# Fitting a minibinder to a bacterial glutaredoxin

How does a small helical protein grip a surface where a bulky aromatic ring sits among charged side chains and exposed backbone? The ring favors nonpolar cover, while the polar groups need well-placed partners to make up for the water they lose. That is the problem posed by this site on a bacterial glutaredoxin.

Target sequence: MINNNSAIIVYSTSWCGPCASAKRLLKEKGFSFDEVDIEENGMTREDLYEKTGGRTVPQIVVDGKTIGGYNNLLELESDGMLIV

Starting binder, 93 residues: SMSREELLRVLEAYKAKMRELNELLSTEEWKRLDAEMRREDPELMADKERLEELMSRFDPNSPADMAEMQRFLDGRADRILAFLDRMLERARQ

Structure prediction before any mutation:
Amino acid sequence: MINNNSAIIVYSTSWCGPCASAKRLLKEKGFSFDEVDIEENGMTREDLYEKTGGRTVPQIVVDGKTIGGYNNLLELESDGMLIV
Amino acid sequence: SMSREELLRVLEAYKAKMRELNELLSTEEWKRLDAEMRREDPELMADKERLEELMSRFDPNSPADMAEMQRFLDGRADRILAFLDRMLERARQ
């Protein structure tokens, strides 16, 4: 269950289509989240892996636990787990 | 053949066009545009998707990554950028 008290971080790049989709979904559902643009922050893929367990963007982290990318967020939405 | 400098300029141009598209479109507008462009030119859409996959793991300091990107973009770069320009034109309408 993800709700409006959840601390959400999205690791992304500005040009990544699935990243934009993830951010739009969270915004449309009314969630607040922090963005970490990995290119702007000079993060390598190894840095991302150490932070999140994944080497690709997006990586969505909820209360310190990585849930995965856009497809994983869609699964949570379809299961009714995104509740503001 | 494509030089390193030319390749990096193509990638930066690609990123800039994608940033603009991402700023212009809602999720529903993106879905409609994606479906339209895929129907009209499935081969260019596949090339766009392959480029994005390569970019997601591209290290410009890796000779192997550089060579792979150069091989892919050689002969494709102008068509892919033009494809994004068509997407932008539709997004602005």
């Amino acid at each position: 269950m993800i709700n409006n008290n959840s601390a959400i971080i999205v690791y992304s790049t500005s040009w990544c289509g699935p990243c934009a989709s993830a951010k739009r979904l969270l915004k449309e559902k009314g969630f607040s989240f922090d963005e970490v643009d990995i290119e702007e922050n000079g993060m390598t893929r190894e840095d991302l892996y150490e932070k999140t367990g994944g080497r690709t963007v997006p990586q969505i982290v909820v209360d310190g636990k990585t849930i995965g990318g856009y497809n994983n967020l869609l699964e949570l939405e379809s299961d009714g787990m995104l509740i503001v | 053949s494509m030089s390193r400098e030319e390749l990096l300029r193509v990638l930066e141009a690609y990123k800039a066009k994608m940033r603009e598209l991402n700023e212009l479109l809602s999720t529903e507008e993106w879905k409609r545009l994606d479906a339209e462009m895929r129907r009209e030119d499935p081969e260019l859409m596949a090339d766009k998707e392959r480029l994005e996959e390569l970019m997601s793991r591209f290290d410009p300091n890796s000779p192997a990554d550089m060579a792979e990107m150069q091989r892919f973009l050689d002969g494709r770069a102008d068509r892919i950028l033009a494809f994004l320009d068509r997407m932008l034109e539709r997004a602005r309408q």

All structures and binding effects here come from computer prediction, not laboratory measurement.

At the start, the binder's Lys15, Met18 and Arg19 in helix 1, with Glu52 and Met55 in helix 3, surround the target's Trp15. The binder's Asn22, Leu25 and Thr27 hydrogen-bond to the target's Arg24. Each trial edits the best design so far and is compared with it.

## Around the target's Trp15 and Arg24

Were the binder to carry W30D, M55K and S56E, how would it fare?

Prediction: likely far worse, with no reliable placement on the target. The binder's Met55 lies against the target's Trp15, its Ser56 backbone bonds to the target's Arg45, and its Trp30 only grazes the site. Adding charge beside the ring may be costly, though any of the three edits could be responsible.

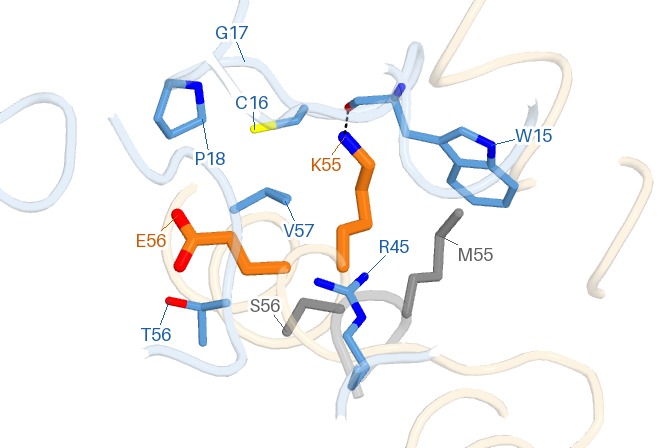
S56E and M55K near the target's Trp15 and Arg45, with old side chains gray, new ones orange and target residues blue. Dashes in these pictures mark polar contacts in a single prediction; the description keeps to bonds found in a majority of the models.

What do R19L, L25I and E52K do to binding?

Prediction: they weaken it, and the binder shifts. Its Arg19 hydrogen-bonds to the target's Ser14 and leans on Trp15, whereas leucine makes no lasting contact. The binder's Ile25 loses the backbone bond to Arg24, and its Lys52 meets Pro18 instead of Trp15. The salt bridge from its Lys15 to the target's Glu39 also disappears.

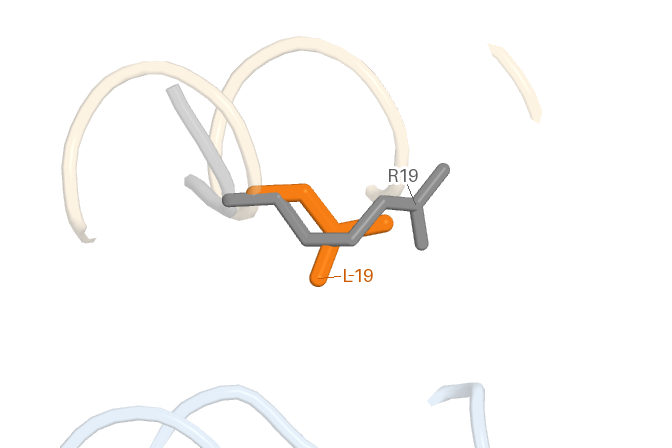
R19L, with the old binder overlaid on the new pose and no target residue close enough to draw.

Do N22H, L25I and E52K improve complementarity at the interface?

Prediction: no, binding is much worse and the docking becomes uncertain. The binder's Asn22 hydrogen-bonds to the backbone of the target's Ser14 and rests against Ala20. Two of these edits still allowed docking in the previous trial, which suggests that histidine's ring fits poorly where the small amide sits.

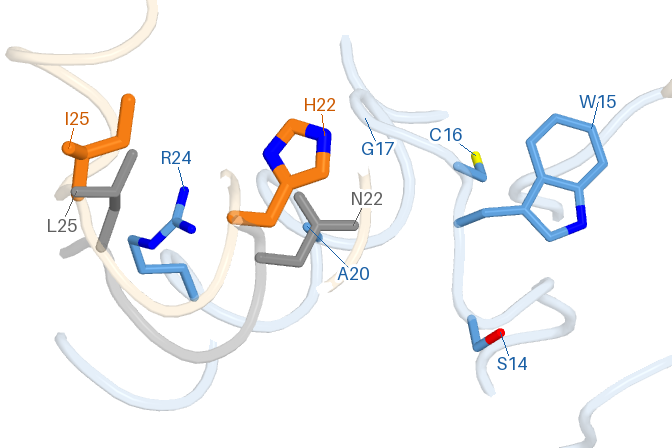
N22H and L25I near the target's Ser14, Ala20 and Arg24.

Which binds more strongly, the best design so far or a variant with K15Q, R19H and T27I?

Prediction: the best design so far, by a wide margin, as the variant has no dependable docking. Glutamine lacks the charge that pairs the binder's Lys15 with the target's Glu39. Histidine lacks arginine's reach toward Ser14, and isoleucine has no hydroxyl to offer Arg24. Their separate costs are unknown.

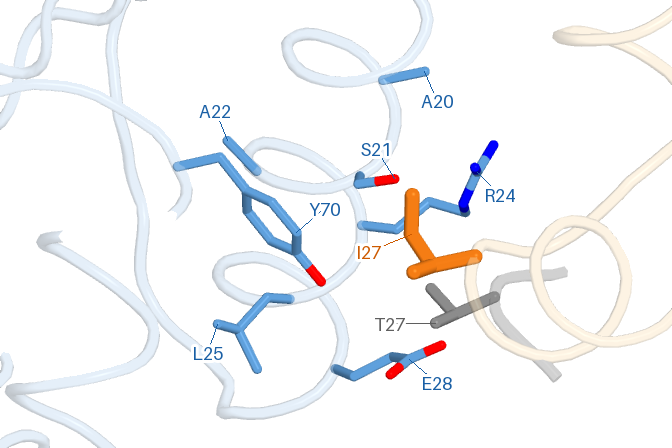
T27I near the target's Arg24 and Glu28, with the variant overlaid on the earlier pose.

Assume N22W and M55I are introduced. Is binding expected to drop?

Prediction: yes, steeply, and the complex becomes uncertain. Tryptophan may crowd the spot where the binder's Asn22 meets the target's backbone. Branched isoleucine may also follow the target's Trp15 less well than flexible methionine does.

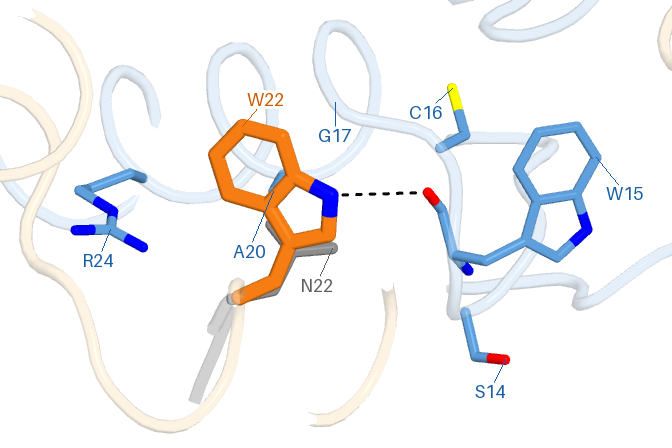
N22W near the target's Ser14, Trp15 and Ala20.

Gain, loss or no change from K15F and S26P?

Prediction: a loss. The binder's Phe15 touches the target's Ser14, Trp15 and Cys16, but cannot keep the salt bridge to Glu39. Its Pro26 stays peripheral, like the serine it replaces. The binder shifts and its Met18 leaves the target's ring, so the aromatic contact apparently fails to cover the losses.

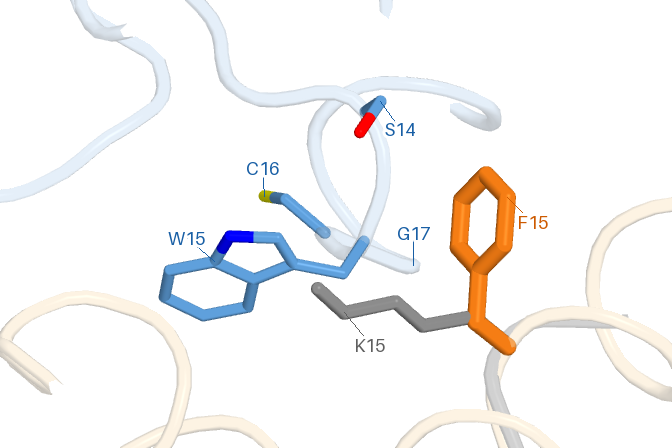
K15F beside the target's Ser14, Trp15 and Cys16, with the old binder overlaid on the new pose.

How would a binder with M18S, L25F and T27D fare?

Prediction: likely on par with the best design so far. The binder's Ser18 still touches the target's Trp15 and adds a bond to its backbone. Phe25 and Asp27 on the binder give up hydrogen bonds to the target's Arg24, and Asp27 sits near the like-charged Glu28. The binder's Asn22 gains a bond to the Cys16 backbone, so gains and losses may cancel.

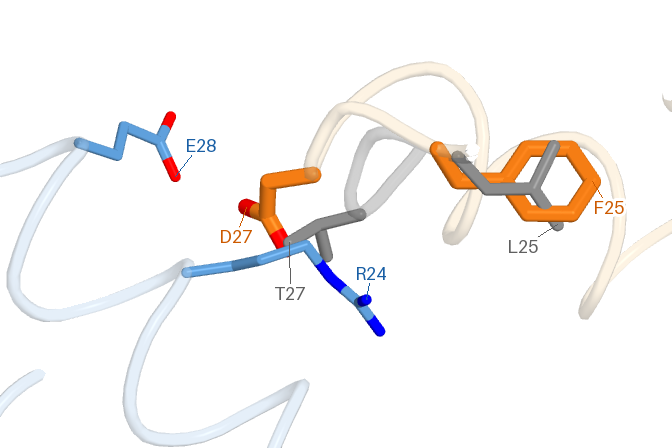
T27D and L25F near the target's Arg24 and Glu28.

What do N22K and S26Q do to binding?

Prediction: they weaken it greatly, leaving no trustworthy docking. The binder's Ser26 only brushes the target's Arg24, so suspicion falls on position 22. Lysine is longer than asparagine and would bring a positive charge near that arginine.

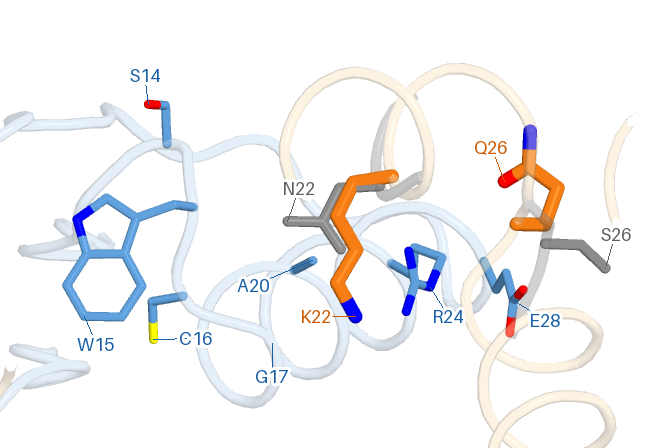
N22K and S26Q near the target's Ala20 and Arg24, with the variant overlaid on the earlier pose.

Do K15R, R19E and R57N make for a better fit?

Prediction: no, binding worsens. The binder's Arg15 preserves the Trp15 contact and the Glu39 salt bridge, while its position 57 still only skims the target's Arg45. Its Glu19 keeps a hydrogen bond to Ser14 but no longer covers the target's Trp15, a plausible source of the loss.

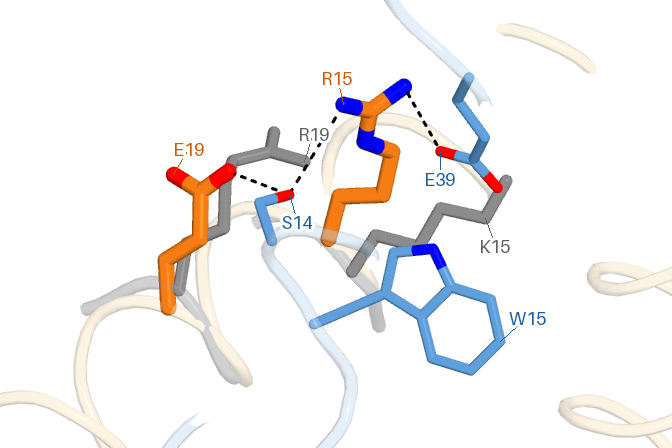
K15R and R19E beside the target's Ser14, Trp15 and Glu39.

Rank T27D with S56M against the best design so far: which binds more strongly?

Prediction: neither, they look equivalent. The binder's Asp27 forms a salt bridge with the target's Arg24 and hydrogen-bonds to Ser21 and Tyr70. Its Met56 trades the backbone bond to Arg45 for contact with the target's Trp15, Thr56 and Val57. The new contacts may only repay that lost bond and the cost of stripping water from a carboxylate.

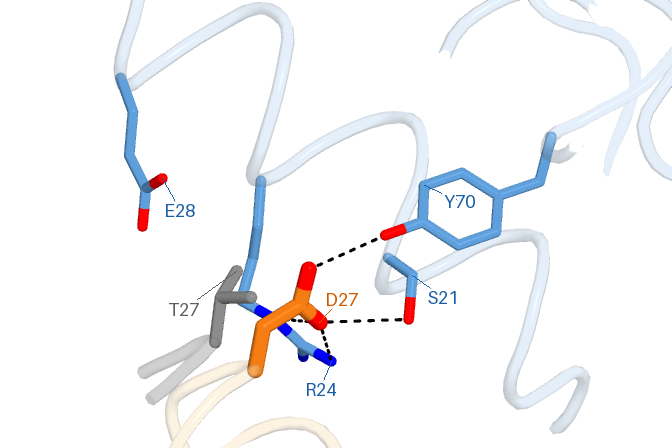
T27D among the target's Ser21, Arg24, Glu28 and Tyr70.

Suppose M18R, N22L and M55G are made together. Does binding fall?

Prediction: yes, sharply, and no convincing complex forms. Both binder methionines that touch the target's Trp15 are replaced, one by a charged residue and one by helix-loosening glycine. Leucine resembles asparagine in size, but its side chain cannot hydrogen-bond to the target's backbone.

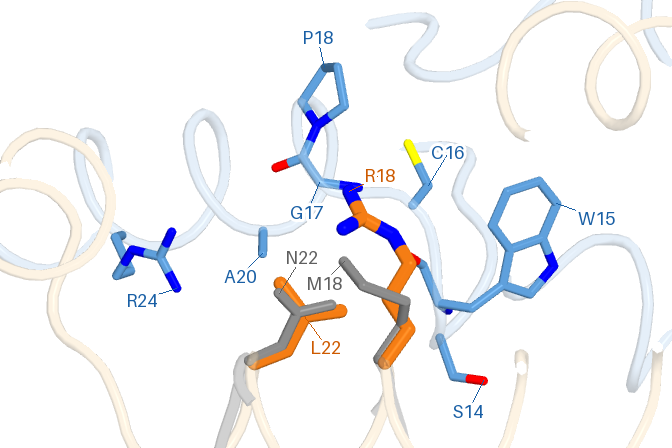
N22L and M18R near the target's Trp15 and Ala20, with the variant overlaid on the earlier pose.

Is R19N with T27Y a gain, a loss or no change?

Prediction: a large loss, with the binder's placement in doubt. Asparagine is probably too short to span the target's Ser14 and Trp15 as the binder's Arg19 does. Tyrosine retains a hydroxyl, but holds it much farther out than the threonine that bonds to Arg24.

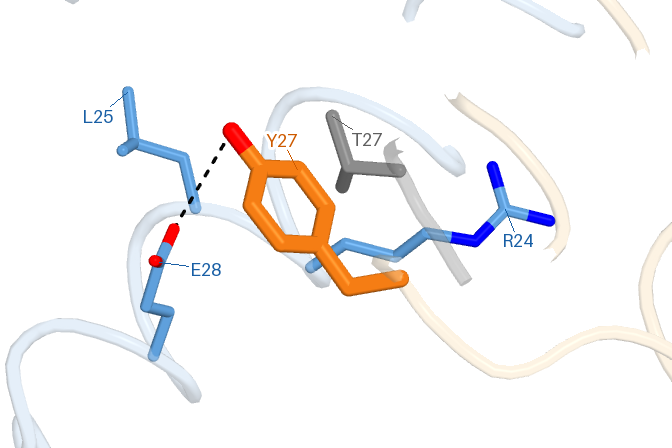
T27Y near the target's Arg24, Leu25 and Glu28.

## The helices behind the contact surface

Were the binder to carry E6A and E49L, how would it compare?

Prediction: likely better, and this becomes the best design so far. Neither position, in helices 1 and 3, steadily touches the target before or after, and the binder's Asn22 even loses its bond to the Ser14 backbone. The contacts do not explain the gain, though helix-friendly alanine and leucine might steady the fold.

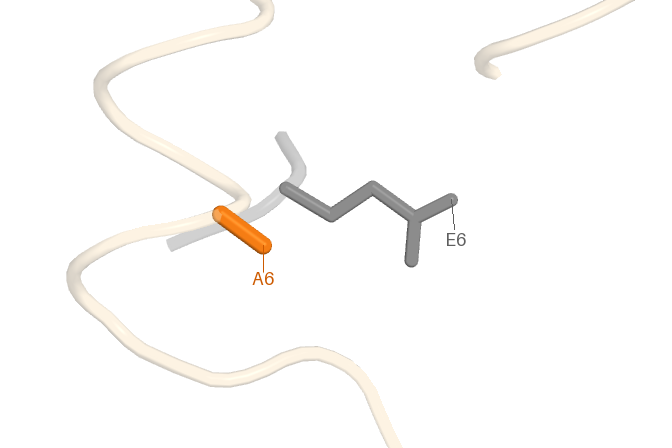
E6A, with no target residue close enough to draw.

What do L11I and A13G do to binding?

Prediction: nothing notable, so they are not kept. Both helix 1 positions stay clear of the target. The binder's Asn22 swaps its backbone partner from the target's Trp15 to Ser14, apparently an even exchange.

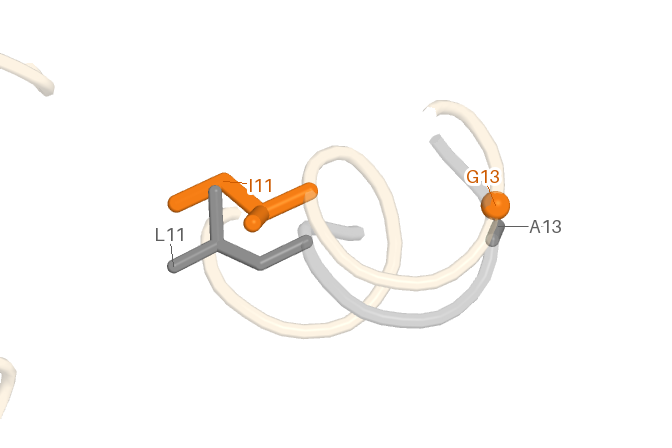
L11I and A13G, with no target residue close enough to draw.

## The rim of the target's Trp15

Do L25I, E52V and M55Y improve complementarity?

Prediction: no, binding deteriorates badly and the docking is unreliable. The binder's Leu25 bonds to the target's Arg24 through its backbone, and its Glu52 now just skirts Trp15. Branched replacements could disturb the local backbone, while rigid tyrosine may fit the target's ring less well than the binder's Met55.

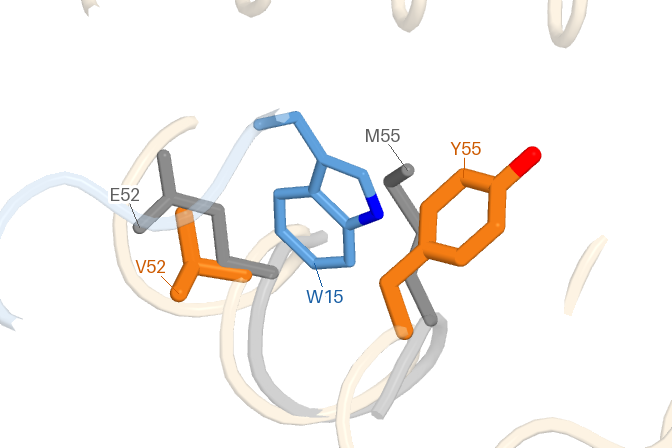
M55Y and E52V near the target's Trp15, with the variant overlaid on the earlier pose.

Which binds more strongly, a variant with M18F and N22K or the best design so far?

Prediction: the best design so far, by a long way, since the variant finds no credible position. Phenylalanine adds bulk against the target's Trp15, and lysine replaces the amide bonded to that residue's backbone. N22K appears in two large losses with different partners, making it the likelier cause.

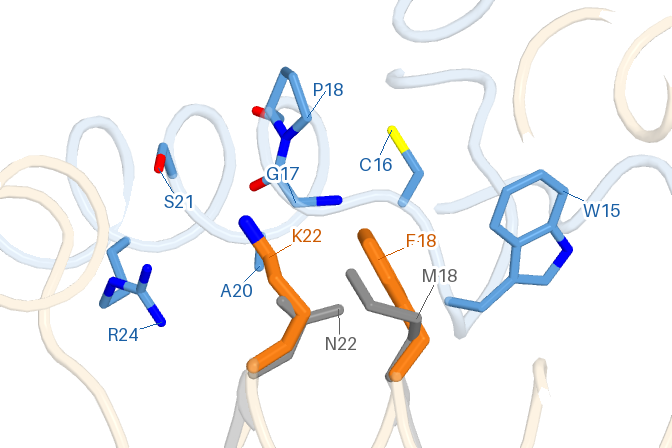
N22K and M18F near the target's Trp15 and Ala20, with the variant overlaid on the earlier pose.

## The binder's helices and the target's loops

Assume E28P, K48Y and M66I are introduced. Is binding expected to drop?

Prediction: no, it rises greatly, and this becomes the best design so far. None of these positions, in helices 2, 3 and 4, holds a contact with the target before or after. Yet the binder shifts: its Asn22 bonds to the backbones of the target's Ser14 and Cys16 instead of Trp15, and its Thr27 bonds to the target's Glu28. The edits may reshape the scaffold, but none can be credited alone.

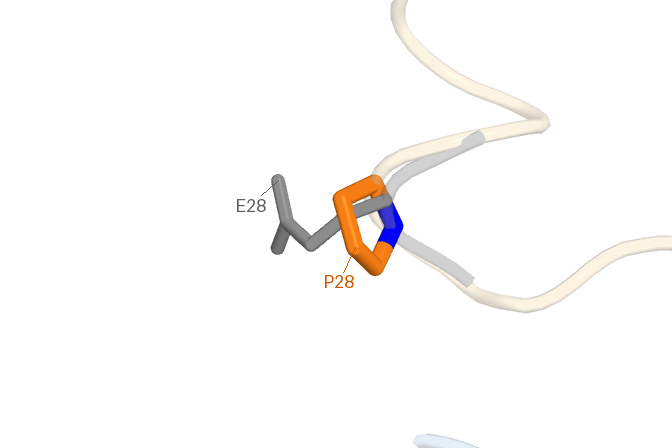
E28P, with the old binder overlaid on the new pose and no target residue close enough to draw.

Gain, loss or no change from Y14P and S56Y?

Prediction: a large loss. The binder's Tyr56 touches the target's Trp15 and Cys16 and keeps the backbone bond to Arg45, but loses Ser56's backbone pairing with Val57. Its Pro14 gives up a faint contact with Trp15 and probably distorts helix 1. The binder's Thr27 also leaves the target's Glu28 for Arg24.

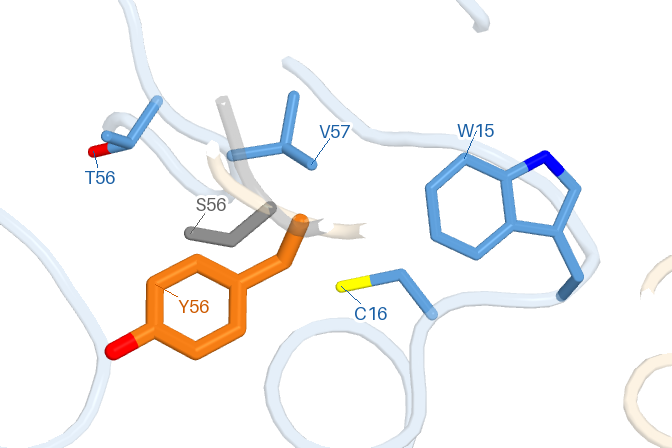
S56Y beside the target's Trp15, Cys16, Thr56 and Val57.

## What this target wants

The best design overall carries E6A, E28P, K48Y, E49L and M66I. It is predicted to bind far better than the start, with a confidently modelled interface.

Final binder: SMSREALLRVLEAYKAKMRELNELLSTPEWKRLDAEMRREDPELMADYLRLEELMSRFDPNSPADIAEMQRFLDGRADRILAFLDRMLERARQ

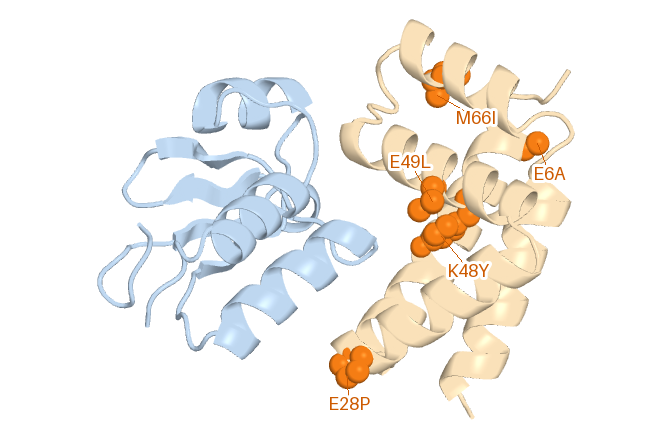
The final complex, with the target pale blue, the binder pale orange and side chains that differ from the start as orange spheres.

The predictions favor long, flexible side chains around the target's Trp15: the binder's Lys15, which also pairs with Glu39, Arg19, which also bonds to Ser14, and Met55. Position 18 keeps methionine, though serine is tolerated in one combination. At position 22 they favor asparagine, a compact amide that reaches the target's backbone.

Along the edges, the binder's Leu25 backbone bonds to the target's Arg24, and position 27 suits a small polar residue such as threonine or aspartate. The backbone of the binder's Met55, Ser56 and Phe58 engages the target's Arg45, with Ser56 also pairing with Val57.

The predictions argue against replacing the binder's Lys15, Arg19, Asn22 or Met55, and against proline inside helix 1. Every such variant fares worse, although always alongside other edits. Both predicted gains come from keeping the contact residues and editing the scaffold behind them.